The surface this binder covers is built from several pieces of its target, a NIPSNAP family containing protein from Pseudomonas. Helices, strands and a short loop come together there, mixing aromatic and other nonpolar side chains with charged ones.

The target has this sequence: MARFKTTLQAFHFLTLAGLFMPPLTAHANALDSTAAPLAQDAVYQLRIYEIFDNNKVAFHERFRDHAMRIMARHGFDIIALWETKTDRRTEFVYLIRWPDTETMRQGWVKLMADQEWSAIKEKSAAEHGAMVGQIQEKVMALTDYSRIPAGLPRP

We start from a minibinder of 69 residues with two helices: SDEDVPPLPGETPAEREQRRRTKEGAEDMDLLIAAQQQLAEMEATGGGSDAEVQRVKDLIQSLDHKMMQ

The two are predicted to dock like this:
Amino acid sequence: MARFKTTLQAFHFLTLAGLFMPPLTAHANALDSTAAPLAQDAVYQLRIYEIFDNNKVAFHERFRDHAMRIMARHGFDIIALWETKTDRRTEFVYLIRWPDTETMRQGWVKLMADQEWSAIKEKSAAEHGAMVGQIQEKVMALTDYSRIPAGLPRP
Amino acid sequence: SDEDVPPLPGETPAEREQRRRTKEGAEDMDLLIAAQQQLAEMEATGGGSDAEVQRVKDLIQSLDHKMMQ
């Protein structure tokens, strides 16, 4: 079994412009420390949504401009988001990292209870109709030879 | 329902509504998890009629749509 250790070297940048900037090393260290404690119990939630060509632009706008920040405030750690097209349909796919299954459950409970998100969904349904069809999900454990990036910046 | 979420001392209407939504969300998530487990068992064992399997699939989709629709 190949063992891969990624060592992030701290980059010491001297500011030449005289601006007050947080040390770059603090940001790199925070990202490293966040990734390390979750490796053993982390679960990954893959969500696959059927979306429709006639209104997928509105779906992407709602997800990009609203869902991502609302999900982030409830602890969703979105790693990546994709669109794909099969012979039968267009799909929106995204991957969420969670520290454990109970945190995943609580994150979804909080999202479903979020009144801003509920209002946004009601507005989009009135304007565009249903934007999501069938939904599939896989909850997965990381293999020990997987390499996972840090994830998206939070808003 | 409102009968299942009586107001708490000092709670504002907005706080009560948030607590009601949280309770509903927790109940919906519990039902979704149970339905997914039931479907996995039916598919693994071949148990249940085609109609029963479809009813469980429909429940799962309804709850997933409630979450994202």
């Amino acid at each position: 079994m190949a063992r891969f250790k990624t060592t992030l070297q701290a980059f010491h940048f001297l500011t030449l412009a005289g601006l007050f900037m947080p040390p770059l090393t603090a940001h790199a260290n925070a990202l490293d420390s966040t990734a390390a404690p979750l490796a053993q119990d982390a679960v990954y939630q893959l969500r696959i949504y059927e979306i429709f060509d006639n209104n997928k632009v509105a779906f992407h706008e709602r997800f990009r401009d609203h869902a991502m920040r609302i999900m982030a405030r409830h602890g969703f750690d979105i790693i990546a988001l994709w669109e794909t097209k099969t012979d039968r349909r267009t799909e929106f796919v995204y991957l969420i990292r969670w520290p454990d299954t109970e945190t995943m459950r609580q994150g979804w409970v909080k999202l479903m209870a979020d009144q801003e998100w509920s209002a946004i969904k009601e507005k989009s349904a009135a304007e565009h109709g249903a934007m999501v069809g069938q939904i599939q999900e896989k909850v997965m454990a990381l293999t020990d030879y997987s390499r996972i990036p840090a994830g998206l910046p939070r808003p | 329902s409102d009968e299942d979420v009586p107001p708490l001392p000092g709670e504002t209407p907005a706080e009560r509504e948030q607590r009601r939504r949280t309770k509903e969300g927790a109940e919906d998530m519990d039902l979704l998890i149970a339905a997914q487990q039931q479907l996995a068992e039916m598919e693994a064992t071949g148990g249940g009629s085609d109609a029963e399997v479809q009813r469980v699939k429909d429940l799962i989709q309804s709850l997933d749509h409630k979450m994202m629709q």

Every structure here is computed, and every change in binding is a prediction, with no measurement behind it.

The binder's first helix lies along the target from Arg105 to Ser118. Its second helix and tail reach the target's Arg47, Trp108 and the stretch from Ala130 to Ile135. Each mutant is made from the best design so far and compared with it.

We begin with glutamate 17 to arginine, in the binder's first helix, where the glutamate just grazes the target's Gln115. The predicted effect is negative, so glutamate stays. The arginine finds no stable partner, and the binder's Arg21 stops resting against Gln115. Perhaps a second positive charge, one turn away, pushes Arg21 out of place.

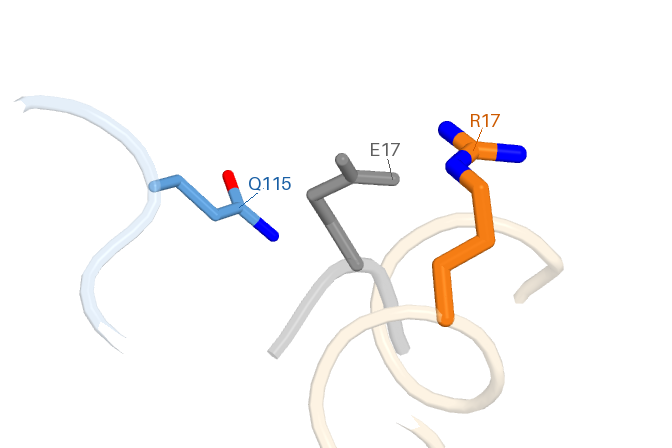
Glutamate 17 to arginine, with the old side chain in gray, the new one in orange and the target's Gln115 in blue. These views use one predicted model apiece and draw its polar contacts as dashes; some don't hold up in repeat predictions, and the text doesn't count them.

Now take arginine 21 to serine. This arginine lies against the target's Ala113 and Gln115 and hydrogen bonds to Ser118. Here the predicted effect is negative. The mutant cannot be placed reliably on the target, so we have no contacts to read, though serine is plausibly too short to do the arginine's work.

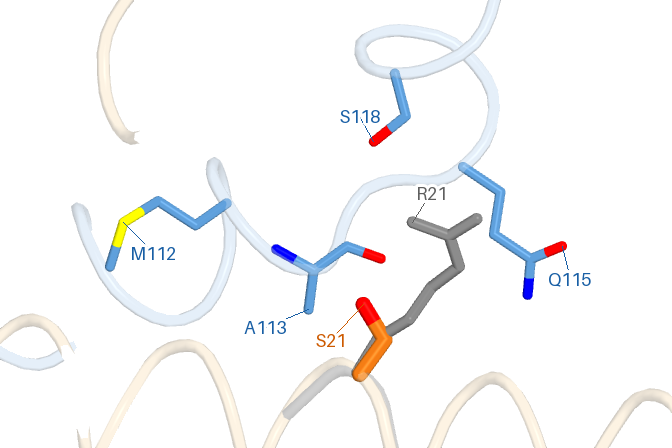
Arginine 21 to serine, laid onto the earlier design's pose, with the target's Met112, Ala113, Gln115 and Ser118.

Further along that helix comes aspartate 30 to glutamate. The aspartate forms a salt bridge with the target's Arg105. This replacement has a negative predicted effect and is set aside. The glutamate holds no lasting contact, and other binder residues lose interactions with the target's Trp108, Glu137 and Lys121. Since the charge is unchanged, the salt bridge seems to depend on side-chain length.

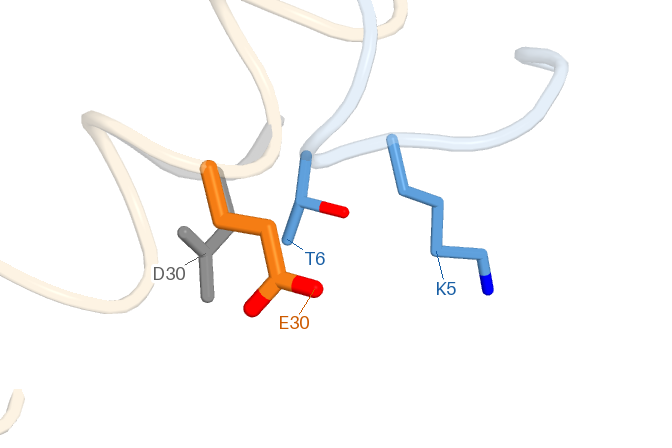
Aspartate 30 to glutamate, with the old binder laid onto the new pose and the target's Lys5 and Thr6 drawn.

At the tip of the binder's tail, we have glutamine 69 to asparagine. The glutamine touches the target's Ala130 and hydrogen bonds to the backbone of Val132. The predicted effect is positive, and this becomes the best design so far. Asparagine keeps those contacts, settles against Val132 and adds a hydrogen bond to the backbone of the target's Met131. A shorter amide probably fits more closely against this loop.

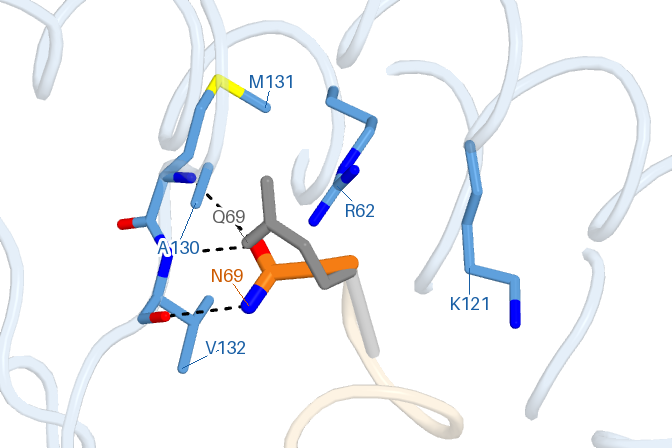
Glutamine 69 to asparagine, with the old binder laid onto the new pose, among the target's Arg62, Lys121, Ala130, Met131 and Val132.

With Asn69 carried forward, the next mutant is arginine 21 to glutamine, again facing the target's Ala113, Gln115 and Ser118. The predicted effect is strongly negative. Glutamine only brushes those residues, and the binder's Met29 comes away from the target's Met112. Being polar is apparently no substitute for arginine's reach.

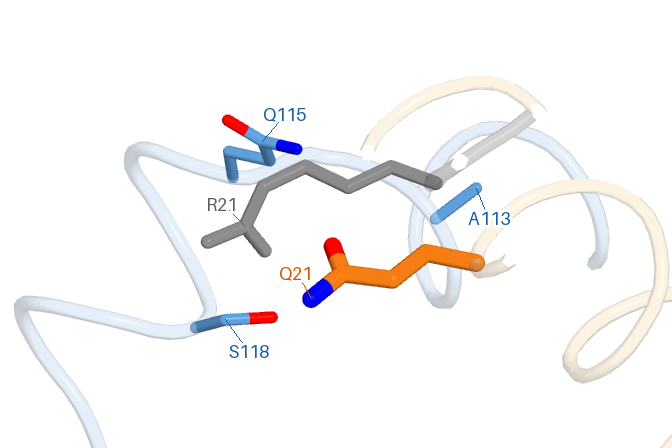
Arginine 21 to glutamine, beside the target's Ala113, Gln115 and Ser118.

What about arginine 21 to tyrosine, with the same contacts at stake? The effect is predicted to be negative, and arginine remains. The ring still covers the target's Ala113 and Gln115, but the hydrogen bond to Ser118 is gone. Together, these replacements suggest that the site needs both length and a well-placed hydrogen bond donor, and perhaps the charge too.

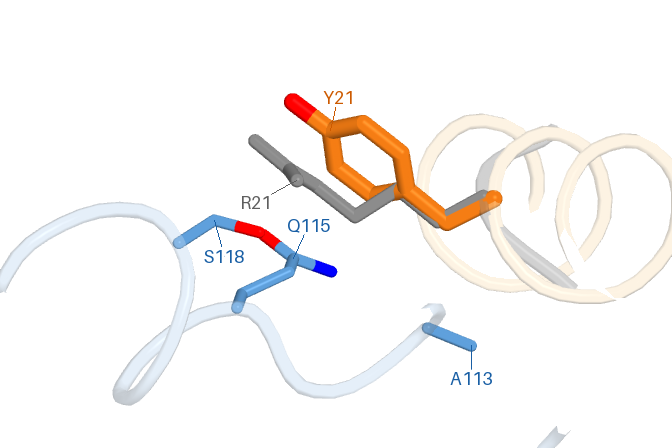
Arginine 21 to tyrosine, beside the target's Ala113, Gln115 and Ser118.

Near the start of the first helix is alanine 14 to asparagine. The alanine makes only glancing contact with the target's Gln115. Predicted binding is essentially unchanged, so alanine stays. Asparagine does form a hydrogen bond to Gln115, but at the rim of an interface such a bond may merely replace one with water.

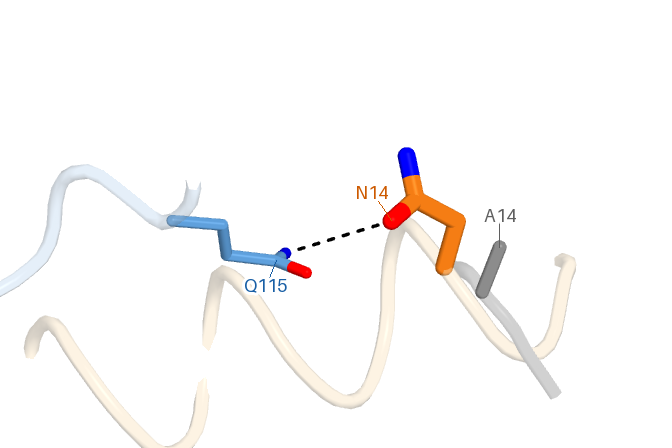
Alanine 14 to asparagine, next to the target's Gln115.

At the other end of that helix we have glutamate 43 to arginine. The glutamate has no regular partner on the target. The predicted effect is neutral, and the replacement is not kept. Arginine finds no partner either, which probably explains why reversing the charge matters so little.

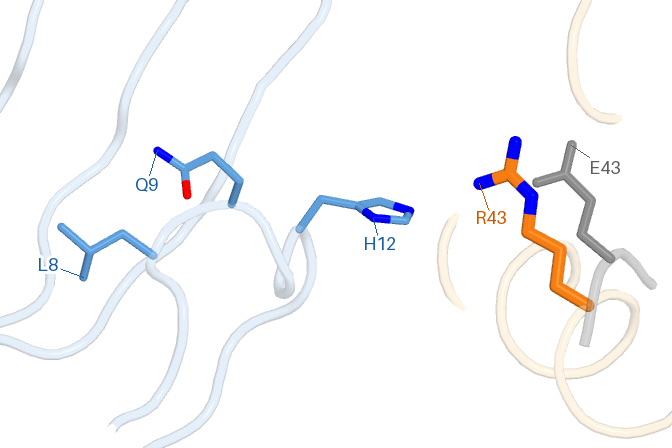
Glutamate 43 to arginine, with the target's Leu8, Gln9 and His12.

One turn back is alanine 40 to glutamate, where the alanine lightly touches the target's Thr15. The prediction hardly moves, and we keep alanine. The binder shifts its pose and the glutamate skims the target's Gln9, seemingly too loosely to add anything.

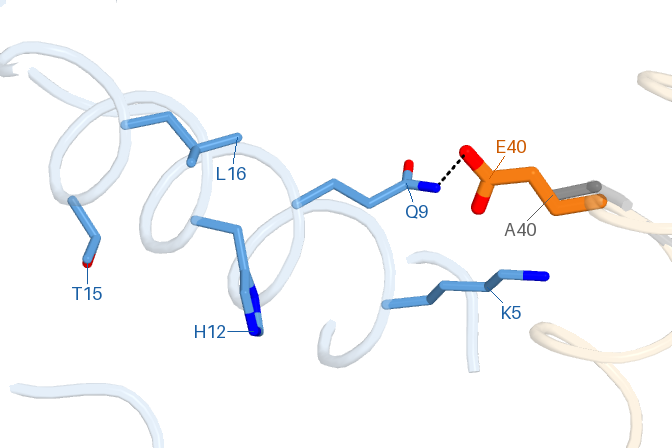
Alanine 40 to glutamate, with the target's Lys5, Gln9, His12, Thr15 and Leu16.

Then comes glutamate 43 to glutamine, which removes the charge from that unpartnered side chain. Its predicted effect is neutral, leaving glutamate in place. Glutamine also makes no sustained contact, so this position appears to lie outside the working interface.

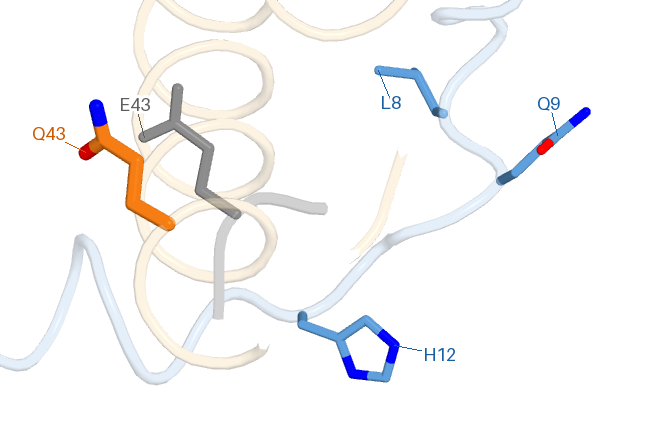
Glutamate 43 to glutamine, with the target's Leu8, Gln9 and His12.

We move to the second helix for aspartate 64 to tyrosine. At the start, this aspartate had a salt bridge to the target's Arg47, but in the best design so far it only leans on Ile135. The predicted effect is strongly positive, and tyrosine is carried forward.

The ring lies against both Ile135 and Glu137 of the target, and the pose shifts. The binder's His65 gains contact with Ile135, while its Met68 and Asn69 lose hydrogen bonds to the target's Arg62 and Val132, respectively. A broad ring likely covers this strand better than a small carboxylate without a salt bridge, though the new pose may contribute too.

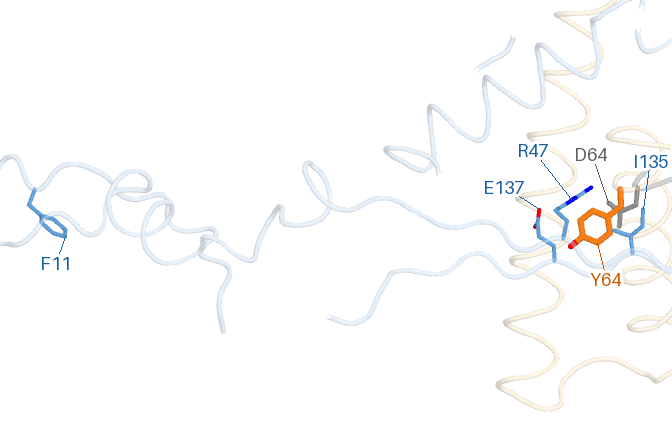
Aspartate 64 to tyrosine, among the target's Phe11, Arg47, Ile135 and Glu137.

A turn away is glutamine 61 to asparagine. The glutamine rests on the target's Gln134 and hydrogen bonds to the backbone of Ile135. This time the predicted effect is negative. Asparagine scarcely reaches either residue and the hydrogen bond disappears, presumably because the amide now falls short of the strand.

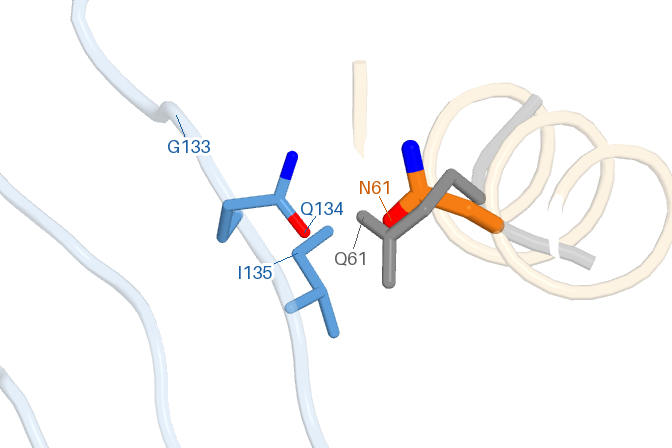
Glutamine 61 to asparagine, beside the target's Gly133, Gln134 and Ile135.

Starting from those same contacts, consider glutamine 61 to leucine. We get a large negative predicted effect, and glutamine stays. Leucine still touches the target's Gln134, but its side chain cannot hydrogen bond to Ile135. The binder's Tyr64 gains a bond to the target's Glu137, which apparently does not compensate. Leucine may leave a polar backbone group covered but unpaired.

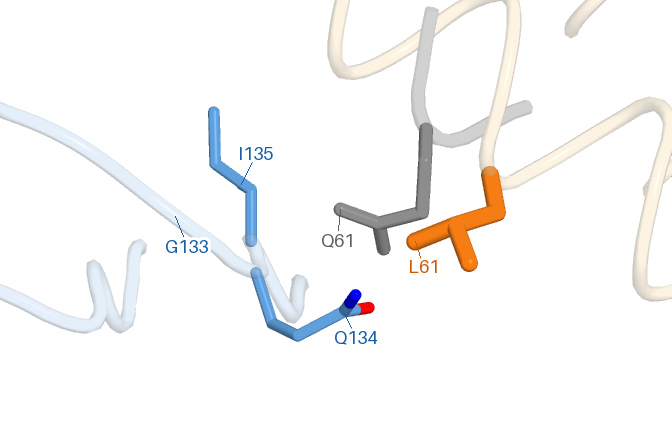
Glutamine 61 to leucine, beside the target's Gly133, Gln134 and Ile135.

Back in the first helix, we have glutamine 18 to histidine. The glutamine hydrogen bonds to the target's Gln115 and to the backbone of Ala113. The predicted effect is neutral, and histidine is not adopted. It sits against Ala113 without those bonds, and the backbone of the binder's Ala14 bonds to Gln115 instead. Elsewhere, some packing on the target's Arg105, Val109 and Gln115 is lost. The contacts do not readily explain why this costs so little.

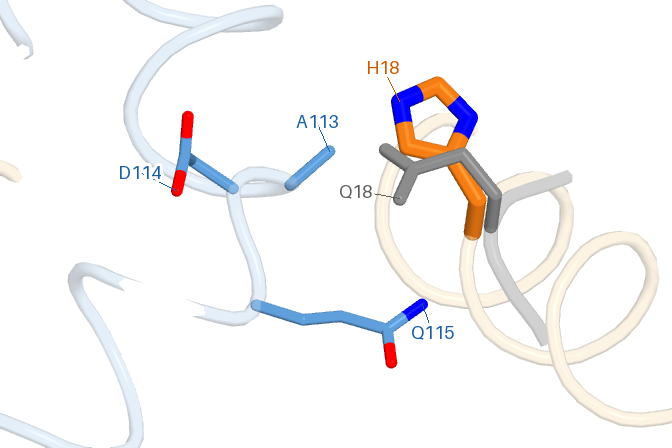
Glutamine 18 to histidine, with the target's Ala113, Asp114 and Gln115.

Next is alanine 26 to glutamate, where the first helix meets the target's Val109. Predicted binding stays about level, so alanine is retained. Glutamate keeps that contact, probably through the nonpolar stem of its side chain, while the binder's Ile33 loses touch with the target's Arg105.

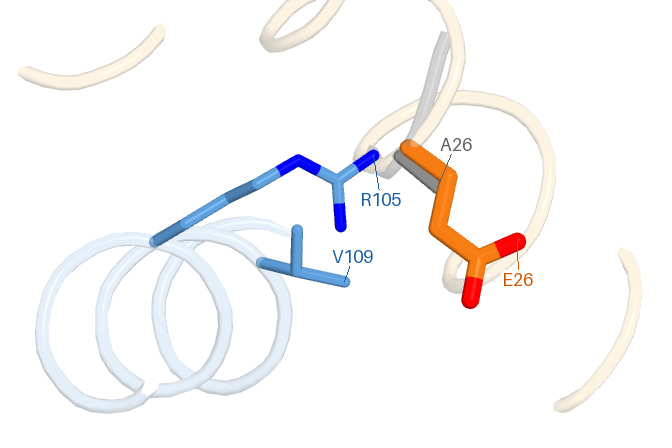
Alanine 26 to glutamate, with the target's Arg105 and Val109.

Near the end of the second helix comes methionine 67 to glutamine. The methionine nestles against the target's Trp108 and Met112. The predicted effect is positive, giving us a new best design so far.

Glutamine preserves that packing and hydrogen bonds to the target's Arg47, while its backbone bonds to Trp117. The binder's Tyr64 now touches Arg47 and bonds to the target's Glu137, and the binder's Met68 recovers its backbone bond to Arg62. Its His65 loses packing against the target's Gly133 and Ile135. The site seems to suit a side chain of about methionine's length with a polar tip for the nearby arginine.

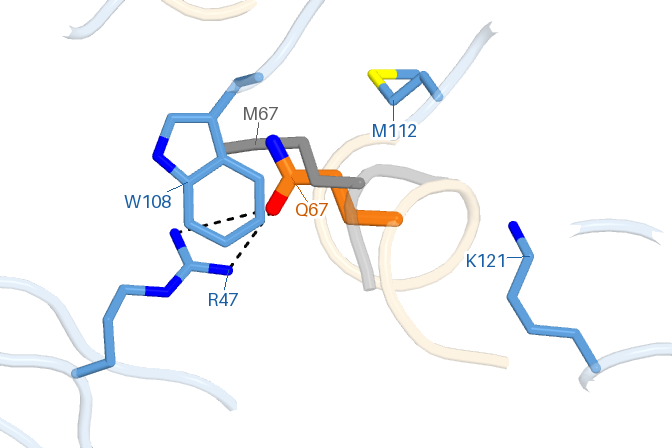
Methionine 67 to glutamine, among the target's Arg47, Trp108, Met112 and Lys121.

With Gln67 in the binder, we revisit glutamine 61 to asparagine. The glutamine still lies on the target's Gln134 and bonds to the backbone of Ile135. In this setting the predicted effect is strongly negative, and the mutant is dropped. Asparagine again makes only faint contact. The binder's His65 regains packing on the target's Gly133, but its Tyr64 leaves Arg47, and the backbone bonds to the target's Trp117 and Arg62 are lost. Gln61 may therefore help hold the end of the helix in position.

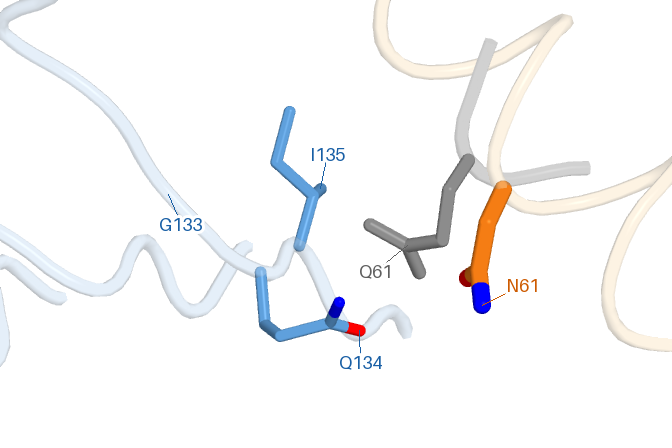
Glutamine 61 to asparagine in the binder carrying Gln67, beside the target's Gly133, Gln134 and Ile135.

The best design overall carries three replacements: glutamine 69 to asparagine, aspartate 64 to tyrosine and methionine 67 to glutamine. Its predicted binding is far better than that of the starting design, and its interface is modelled with confidence.

Here is its sequence: SDEDVPPLPGETPAEREQRRRTKEGAEDMDLLIAAQQQLAEMEATGGGSDAEVQRVKDLIQSLYHKQMN

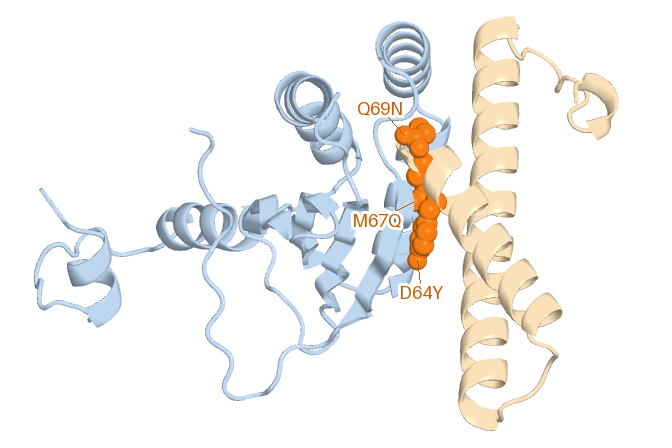
The final complex, with the target in pale blue, the binder in pale orange and the side chains that differ from the start as orange spheres.

So what does this target want from a binder? Along the second helix and tail, the predictions favor a glutamine at 61 that reaches the backbone of the target's Ile135, and a tyrosine at 64 that spreads over Arg47, Ile135 and Glu137. At 67 they favor a glutamine that combines packing with a hydrogen bond to the target's Arg47, and at 69 a short amide against the loop around Val132.

On the first helix, they favor keeping the binder's long Arg21 against the target's Ala113, Gln115 and Ser118, and its short Asp30 paired with Arg105. The binder's Met29 and Met68 supply nonpolar packing in the model, though neither was varied. Binder positions 14, 18, 26, 40 and 43 tolerate the replacements tried, with no predicted gain.

The predictions argue against arginine at binder position 17, giving up the arginine at 21, lengthening the acid at 30, and putting a shorter or nonpolar side chain at 61. Above all, they favor matching length to the site: the same replacement of glutamine by asparagine improves predicted binding at 69 and weakens it at 61.